User: The target is the bacterial hydrogenase maturation factor HypA: MHELPLTKSILEMAIKYAQRTDSRKVVTIVLRLGALRDIKKEWIQHYFNYISKGTIAEDAEILIIPDPIVCRCNDCGKDFEIDRDGYACEEILCPNCSTRNYTLISGTKFQIEGIEVI

The starting nanobody, numbered sequentially along the chain, is: QVQLQESGGGLVQAGGSLRLSCTYSGQTFGLFYFGWFRQAPGKERETVATIRLYTGATQYADAVKGRFTISRDNAKDTVYLEMNSLKPEDTAVYYCASEGGFSRVGEYDNWGQGTQVTVSS

Predicted starting complex, target first:
Amino acid sequence: MHELPLTKSILEMAIKYAQRTDSRKVVTIVLRLGALRDIKKEWIQHYFNYISKGTIAEDAEILIIPDPIVCRCNDCGKDFEIDRDGYACEEILCPNCSTRNYTLISGTKFQIEGIEVI
Amino acid sequence: QVQLQESGGGLVQAGGSLRLSCTYSGQTFGLFYFGWFRQAPGKERETVATIRLYTGATQYADAVKGRFTISRDNAKDTVYLEMNSLKPEDTAVYYCASEGGFSRVGEYDNWGQGTQVTVSS
């Protein structure tokens, strides 16, 4: 699983932010997480708690905001959302025009959107 | 920076209802809390209601519990305060405020201009 390198990156950015703002503790980290990333929220929080021990970000809450899988039809221009189980199926068609001619426009984000400190 | 715009204030009879709106724009990533505050003439500004935007968790001042409801419309980038069973004691300038996405707990650093609510008997 690749959760540990990503979780370490989250910790490093949170500590850097807290140091730049002369803060004493990181309380919350808001993370935008793409549905196409095979990462479970509980695993991110678990690994974060382990690696954050002894730091100013110890046990900070990881708040996950989903980045849904959205495609844009190249033929009709309409956006449509698919769920993760549907993405695994090979028969995904634009619901408006039944084409396979579409582009993925969201679902892969992994970014910090906020850090709450004290 | 987050810009905040209040609307919906006005004159209303006791027992009446009003809905305040606060539209936000600008750098909105990671906003943790939104709040409604009020200041009556000659009094200190006080917290009315707060909402933690990503969880929906709310808190209310005792004086407004059961009468006021804070909520968010994600599609419109708007936070509301539904005020029911209004009393003359609710007369005040109402402000919305937010904590930024990169913020200190309890520090509301973005404020609207305020909207007057007057409740007549």

Model: All structures and outcomes here are computed, so they are plausible but untested by experiment.

User: What do p.Gly30Asp, p.Phe32Tyr and p.Gly101Lys do to the starting nanobody?

Model: Predicted affinity decreases, and the complex cannot be modelled reliably. Originally, the backbones of Gly30 in CDR1 and Gly101 in CDR3 hydrogen-bond to the target's Glu113 and Ile115 respectively, while Phe32 rests against target residues including Val30 and Glu116. Replacing the glycines may crowd those close approaches. The starting design remains the template.

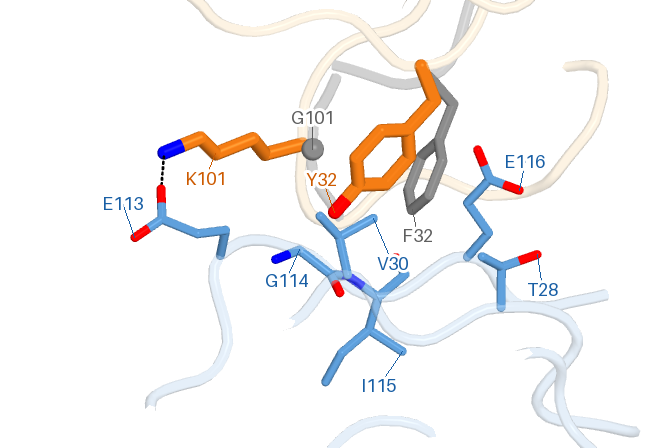
Edits p.Phe32Tyr and p.Gly101Lys near target Val30 and Glu113 to Glu116, with old side chains gray, new ones orange and target residues blue. Only one of the repeated predictions is pictured each time, with dashes for its possible hydrogen bonds; only those that persist from model to model count as bonds in the text.

User: What about p.Phe32Tyr and p.Gly101Lys with p.Thr55Lys?

Model: This variant scores below the template, again with an uncertain placement. Thr55 in CDR2 only grazes the target's Leu63. Both variants so far share Tyr32 and Lys101, so either could be responsible.

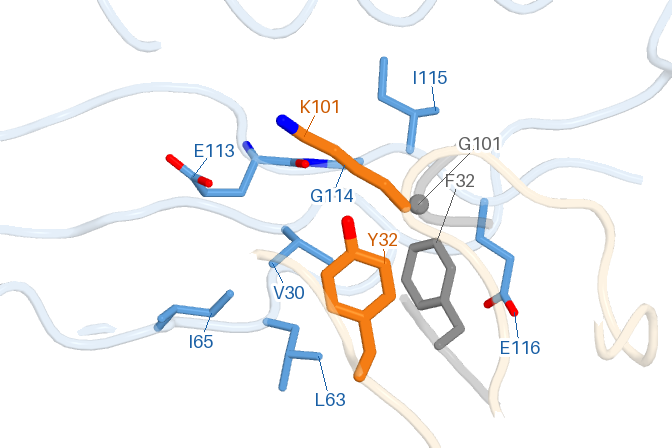
Edits p.Phe32Tyr and p.Gly101Lys, with target Val30, Leu63, Ile65 and Glu113 to Glu116.

User: And p.Phe32Tyr with p.Val105Arg?

Model: Predicted affinity rises, and this becomes the template. Arg105 in CDR3 keeps valine's backbone hydrogen bond to target Val117 and its contacts with Glu116 and Ile118. It also reaches target Val27 and forms a salt bridge with Glu116, a plausible source of the gain. Tyr32 touches less of the target than phenylalanine does, just Val30 and Glu116, but is evidently tolerated, which shifts suspicion for the earlier losses toward Lys101.

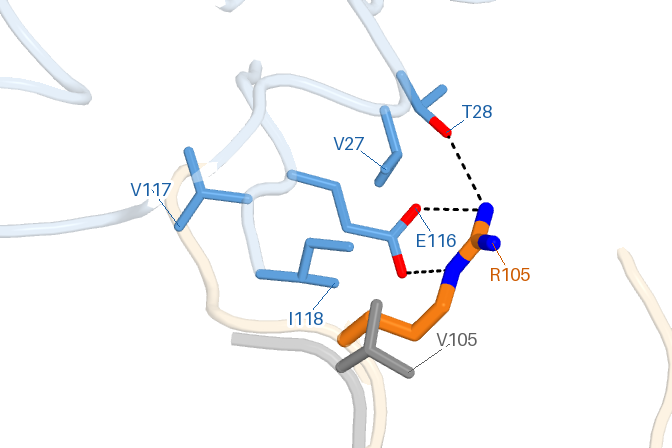
Edit p.Val105Arg beside target Val27, Thr28 and Glu116 to Ile118.

User: How do p.Tyr32His and p.Arg105Asp fare?

Model: Predicted affinity falls sharply, and no dependable structure emerges. Aspartate would replace the salt bridge to target Glu116 with repulsion, while the smaller, more polar histidine may cover target Val30 less well.

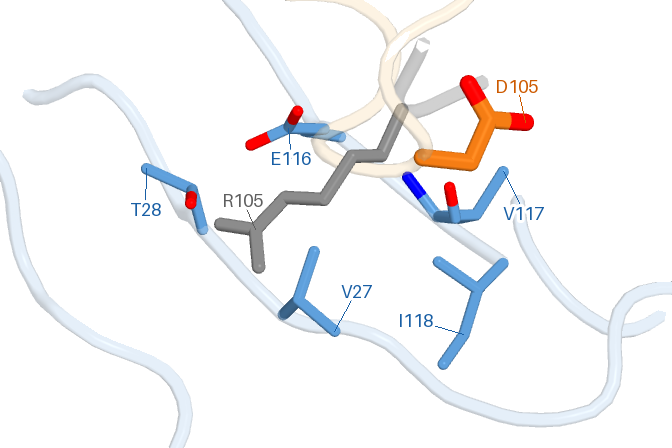
Edit p.Arg105Asp, laid onto the template's pose, near target Val27 and Glu116 to Ile118.

User: What happens with p.Tyr54Pro, p.Gly101Ile and p.Phe102Gln?

Model: They are predicted to diminish binding greatly, leaving the arrangement unresolved. In the template, Tyr54 in CDR2 lies against target Leu63 and Ile65, and Phe102 in CDR3 against target Tyr17 and Ile112 to Ile115. Both rings disappear from largely hydrophobic surfaces, and isoleucine adds bulk where the binder's backbone meets Ile115. Any of these could hurt.

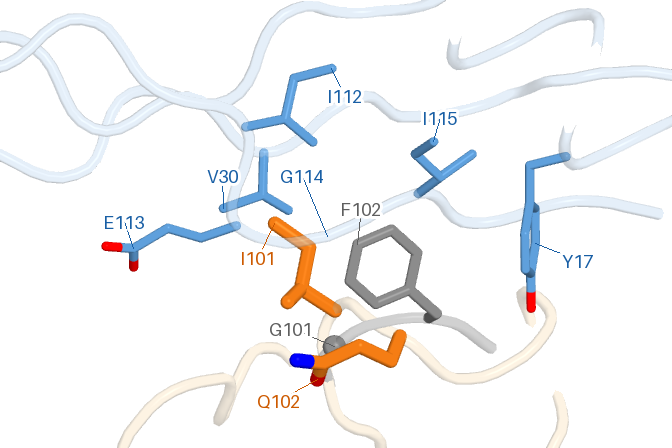
Edits p.Phe102Gln and p.Gly101Ile, laid onto the template's pose, with target Tyr17, Val30 and Ile112 to Ile115.

User: What about p.Phe102Ile with p.Arg105Val?

Model: The variant scores far below the template, and its position on the target is unclear. Valine gives up the salt bridge, but the starting design docks with it. That points toward Ile102, which is hydrophobic but lacks the broad ring that meets target Tyr17.

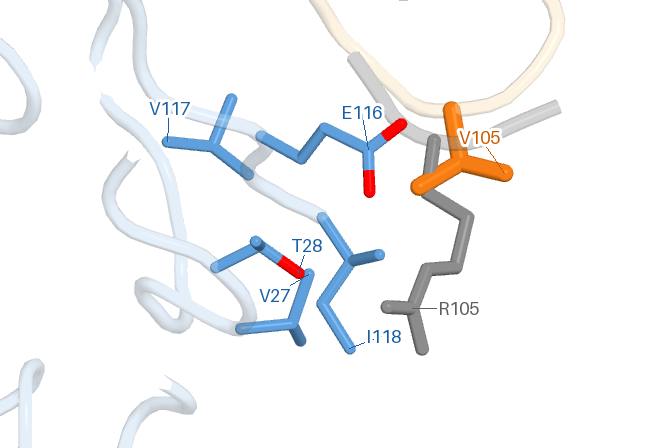
Edit p.Arg105Val next to target Val27, Thr28 and Glu116 to Ile118.

User: And p.Glu99Asp, p.Phe102Tyr and p.Ser103Gly?

Model: Predicted affinity decreases steeply, with no trustworthy docking. Glu99 in CDR3 sits near the like-charged target Glu116, and aspartate retains that mismatch. Ser103 bonds to target Ile115 and Val117 through its backbone, which glycine could also do. Tyrosine's hydroxyl may fit poorly at 102, though the edits cannot be separated.

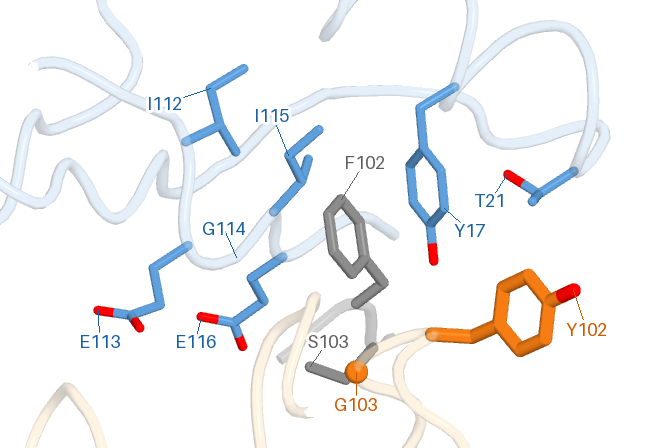
Edits p.Phe102Tyr and p.Ser103Gly, with target Tyr17, Thr21 and Ile112 to Glu116.

User: What comes of p.Tyr54Met, p.Glu99Asp and p.Ser103Pro?

Model: Predicted affinity falls a long way, and the binder finds no clear seat. Proline lacks the amide hydrogen needed for full backbone pairing with the target's strand at Ile115 and Val117. Methionine also replaces the ring against target Leu63 and Ile65, and position 99 stays acidic.

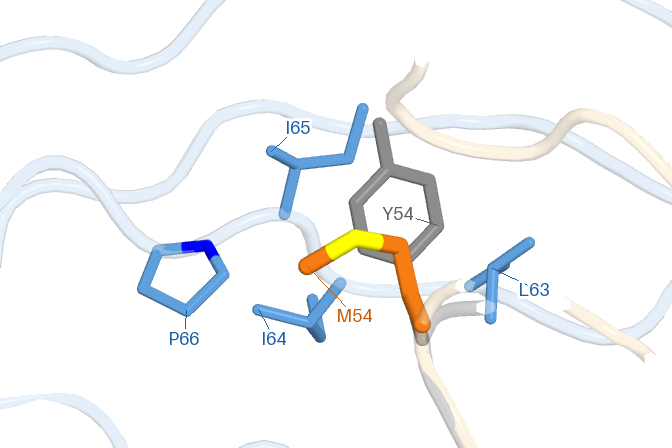
Edit p.Tyr54Met, laid onto the template's pose, beside target Leu63 to Pro66.

User: Suppose p.Tyr54Met comes with p.Ser103Met and p.Arg105His?

Model: That combination scores well below the template and yields no reliable complex. Histidine, shorter and mostly neutral, is unlikely to preserve the salt bridge to target Glu116. Met103 may crowd the backbone pairing, and the ring at 54 is again missing.

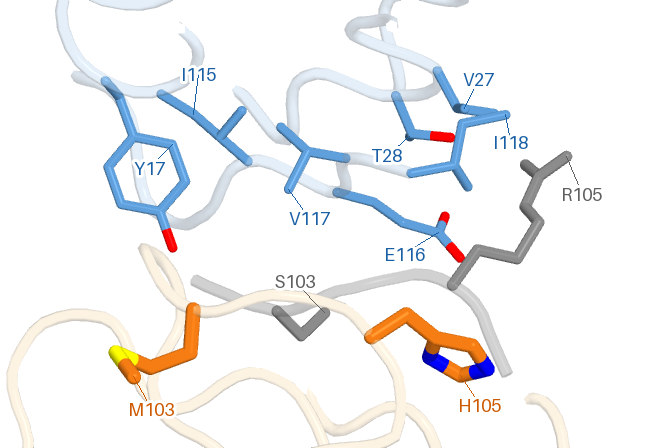
Edits p.Arg105His and p.Ser103Met near target Tyr17, Val27 and Ile115 to Ile118.

User: How about p.Tyr32Asn, p.Gly101Glu and p.Arg105Gly?

Model: These are predicted to diminish binding severely, and the geometry is uncertain. The edits remove the ring against target Val30 and the side chain against target Glu116 and Ile118. Glu101 also brings bulk and negative charge to an already acidic stretch of the target.

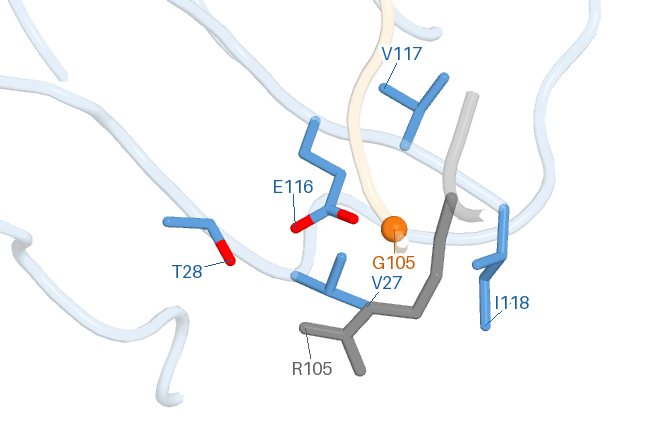
Edit p.Arg105Gly, laid onto the template's pose, with target Val27 and Glu116 to Ile118.

User: What do p.Glu99Asp, p.Arg104Tyr and p.Arg105Glu do?

Model: Predicted affinity decreases greatly, without a convincing fit. The template's Arg104 hydrogen-bonds to target Ser23 and the backbone of Thr21, which tyrosine probably cannot reproduce. Acids at both 99 and 105 would also repel target Glu116.

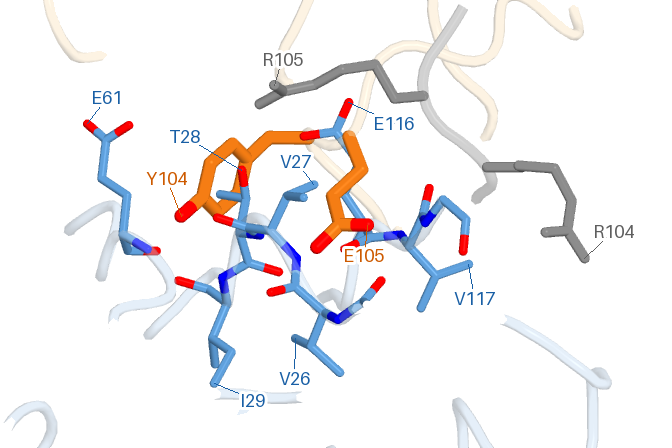
Edits p.Arg104Tyr and p.Arg105Glu, laid onto the template's pose, near target Lys25 to Ile29 and Glu116 to Ile118.

User: And p.Glu99Arg, p.Ser103Gly and p.Arg105Val?

Model: Predicted affinity increases, and the variant becomes the template. Arg99 turns a like-charge encounter with target Glu116 into a salt bridge. Val105 gives up its own bridge but still meets target Ile118 and bonds to Val117. Gly103 retains the strand pairing and adds a backbone hydrogen bond to target Tyr17.

In CDR1, Tyr33 gains a hydrogen bond to target Glu116 and Tyr32 switches from Glu116 to Glu113, while in CDR2 Tyr54 loses target Leu63. The charge reversal is an appealing explanation, though not an isolated one. Gly103 and Val105 both appear in earlier losing variants, so an edit's companions matter.

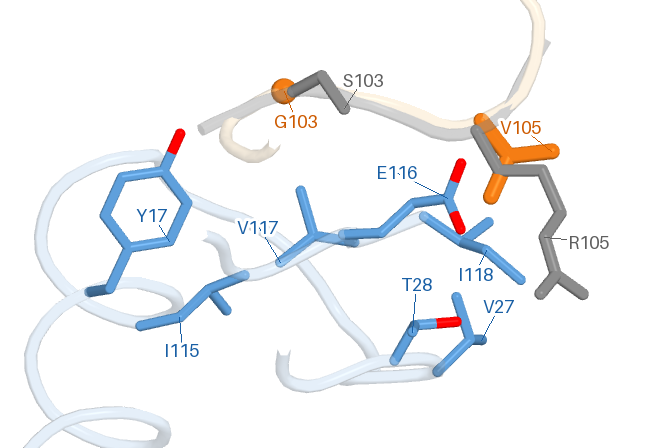
Edits p.Arg105Val and p.Ser103Gly, with target Tyr17, Val27 and Ile115 to Ile118.

User: What follows from p.Tyr33Ile, p.Arg99Gln and p.Gly103Ser?

Model: The variant scores far below the new template. Ile33 loses tyrosine's hydrogen bond to target Glu116 and scarcely reaches it, while Gln99 offers a neutral hydrogen bond instead of a salt bridge. Ser103 loses the bond to target Tyr17. The binder's Tyr32 also leaves target Glu113, though Phe29 gains contact there. A looser hold on Glu116 probably contributes.

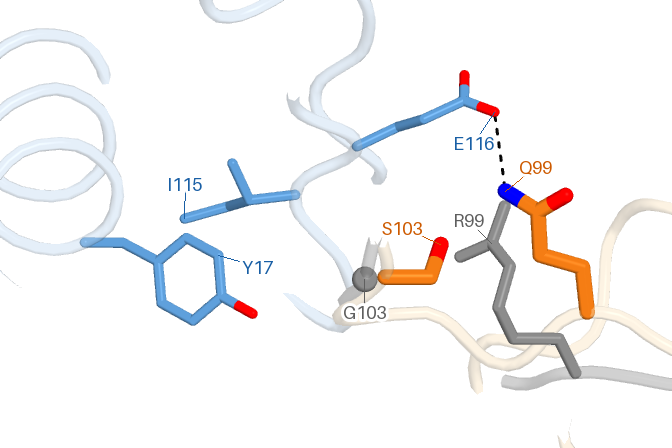
Edits p.Gly103Ser and p.Arg99Gln beside target Tyr17, Ile115 and Glu116.

User: What about p.Gly30Asp, p.Tyr33Arg and p.Arg52Asn?

Model: Together they are predicted to boost binding, and all are carried into the template. Arg33 trades a hydrogen bond for a salt bridge to target Glu116, joining Arg99. Tyr32 leaves target Glu113, hydrogen-bonds to Glu116 and touches Leu63. Asn52 in CDR2 gives up arginine's salt bridge to target Glu61, which therefore seems dispensable here. Position 30 has no stable contact before or after, so the extra pairing with Glu116 is the likeliest explanation.

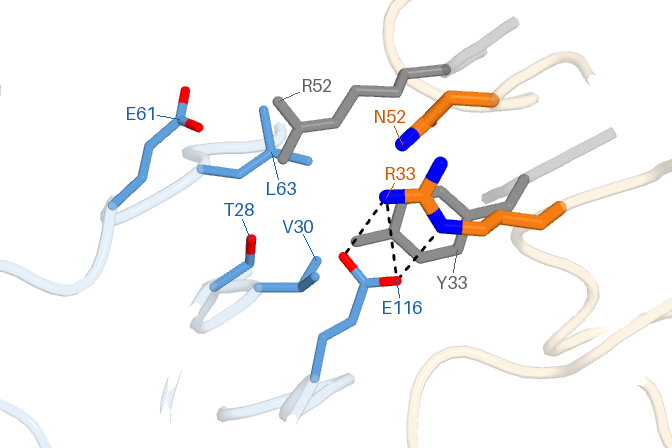
Edits p.Tyr33Arg and p.Arg52Asn, with target Thr28, Val30, Glu61, Leu63 and Glu116.

User: How do p.Phe102Leu and p.Gly103Leu compare?

Model: Predicted affinity falls heavily, and the binding mode is undetermined. Leu102 removes the ring spanning target Tyr17 and Ile112 to Ile115, while Leu103 adds bulk where the loop's backbone meets Tyr17, Ile115 and Val117.

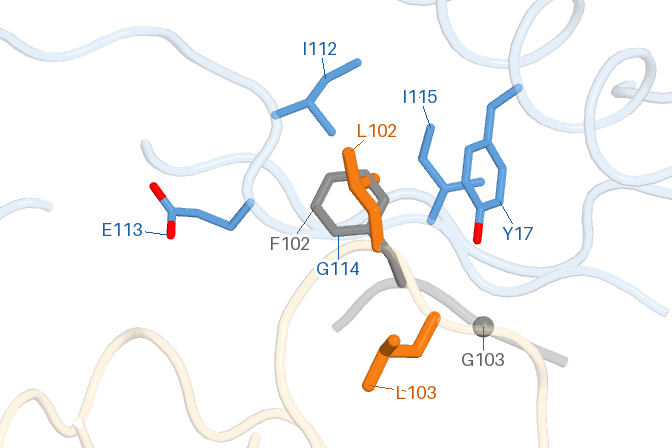
Edits p.Phe102Leu and p.Gly103Leu near target Tyr17 and Ile112 to Ile115.

User: And p.Phe102Leu with p.Gly101Thr?

Model: This also scores far below the template, but its contacts can be read. Leu102 touches target Tyr17 and Ile115 while missing Ile112, Glu113 and Gly114. Thr101 keeps the backbone bond to target Ile115 and adds a hydrogen bond to Glu113's backbone, whereas Tyr32 loses its bond to target Glu116. Leucine's reduced coverage plausibly costs more than threonine adds.

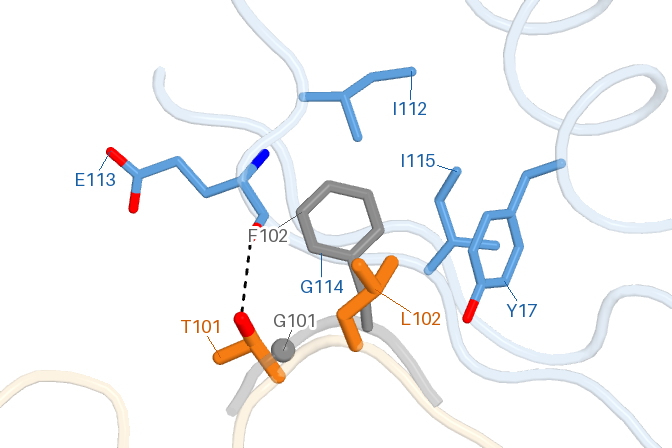
Edits p.Phe102Leu and p.Gly101Thr, with target Tyr17 and Ile112 to Ile115.

User: What do p.Tyr54Phe and p.Gly103Ser do?

Model: Predicted affinity decreases, so the template stays. Phe54 meets target Val30, Leu63 and Ile65 just as tyrosine does, and Ser103 keeps the bonds to target Tyr17, Ile115 and Val117. Only the close contact between the binder's Arg99 and target Glu116 is lost, so the contacts explain little.

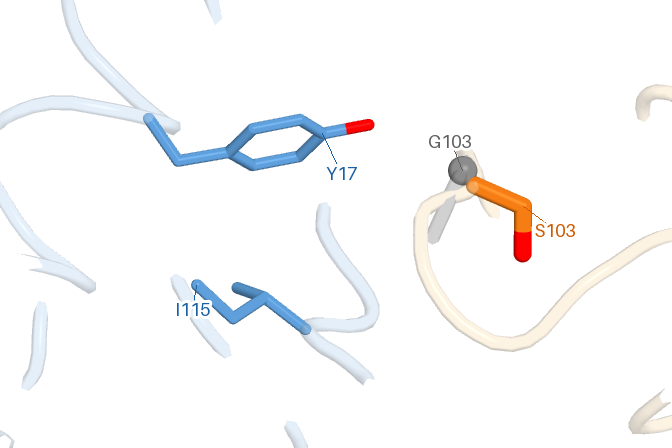
Edit p.Gly103Ser beside target Tyr17 and Ile115.

User: Which design is best overall?

Model: The template carrying p.Gly30Asp, p.Phe32Tyr, p.Tyr33Arg, p.Arg52Asn, p.Glu99Arg and p.Ser103Gly, with valine restored at 105. Its predicted affinity is far above the start's, and its interface is confidently modelled.

Its sequence is: QVQLQESGGGLVQAGGSLRLSCTYSGQTFDLYRFGWFRQAPGKERETVATINLYTGATQYADAVKGRFTISRDNAKDTVYLEMNSLKPEDTAVYYCASRGGFGRVGEYDNWGQGTQVTVSS

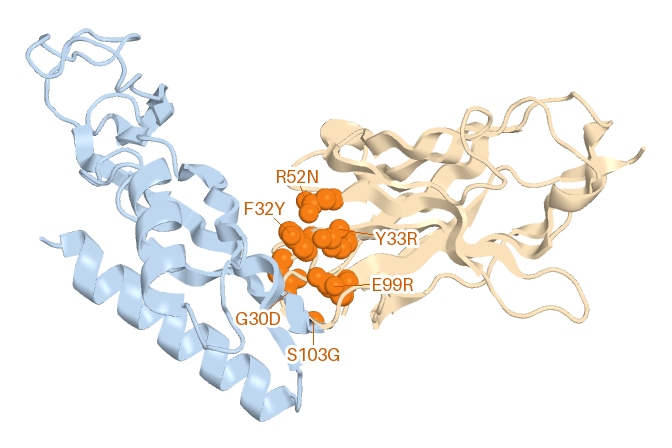
The whole final complex, with the target pale blue, the binder pale orange and side chains differing from the start as orange spheres.

User: What does this target want from a binder?

Model: The predictions favor a CDR3 whose backbone pairs with the target's strand at Ile115 and Val117, with glycines at binder positions 101 and 103. Between them, Phe102 covers target Tyr17 and Ile112 to Ile115; every variant replacing it scores far lower. Arg104 bonds to target Thr21 and Ser23, and valine suffices at 105, against target Ile118.

They also favor positive charge around target Glu116, supplied by the binder's Arg33 and Arg99, and tyrosines at 32 and 54 over the hydrophobic patch of target Val30, Leu63 and Ile65.

They disfavor acids facing Glu116, bulk at 101 or 103, proline in the paired backbone and loss of the aromatic rings. Since every variant combines edits, these single-position preferences remain inferences.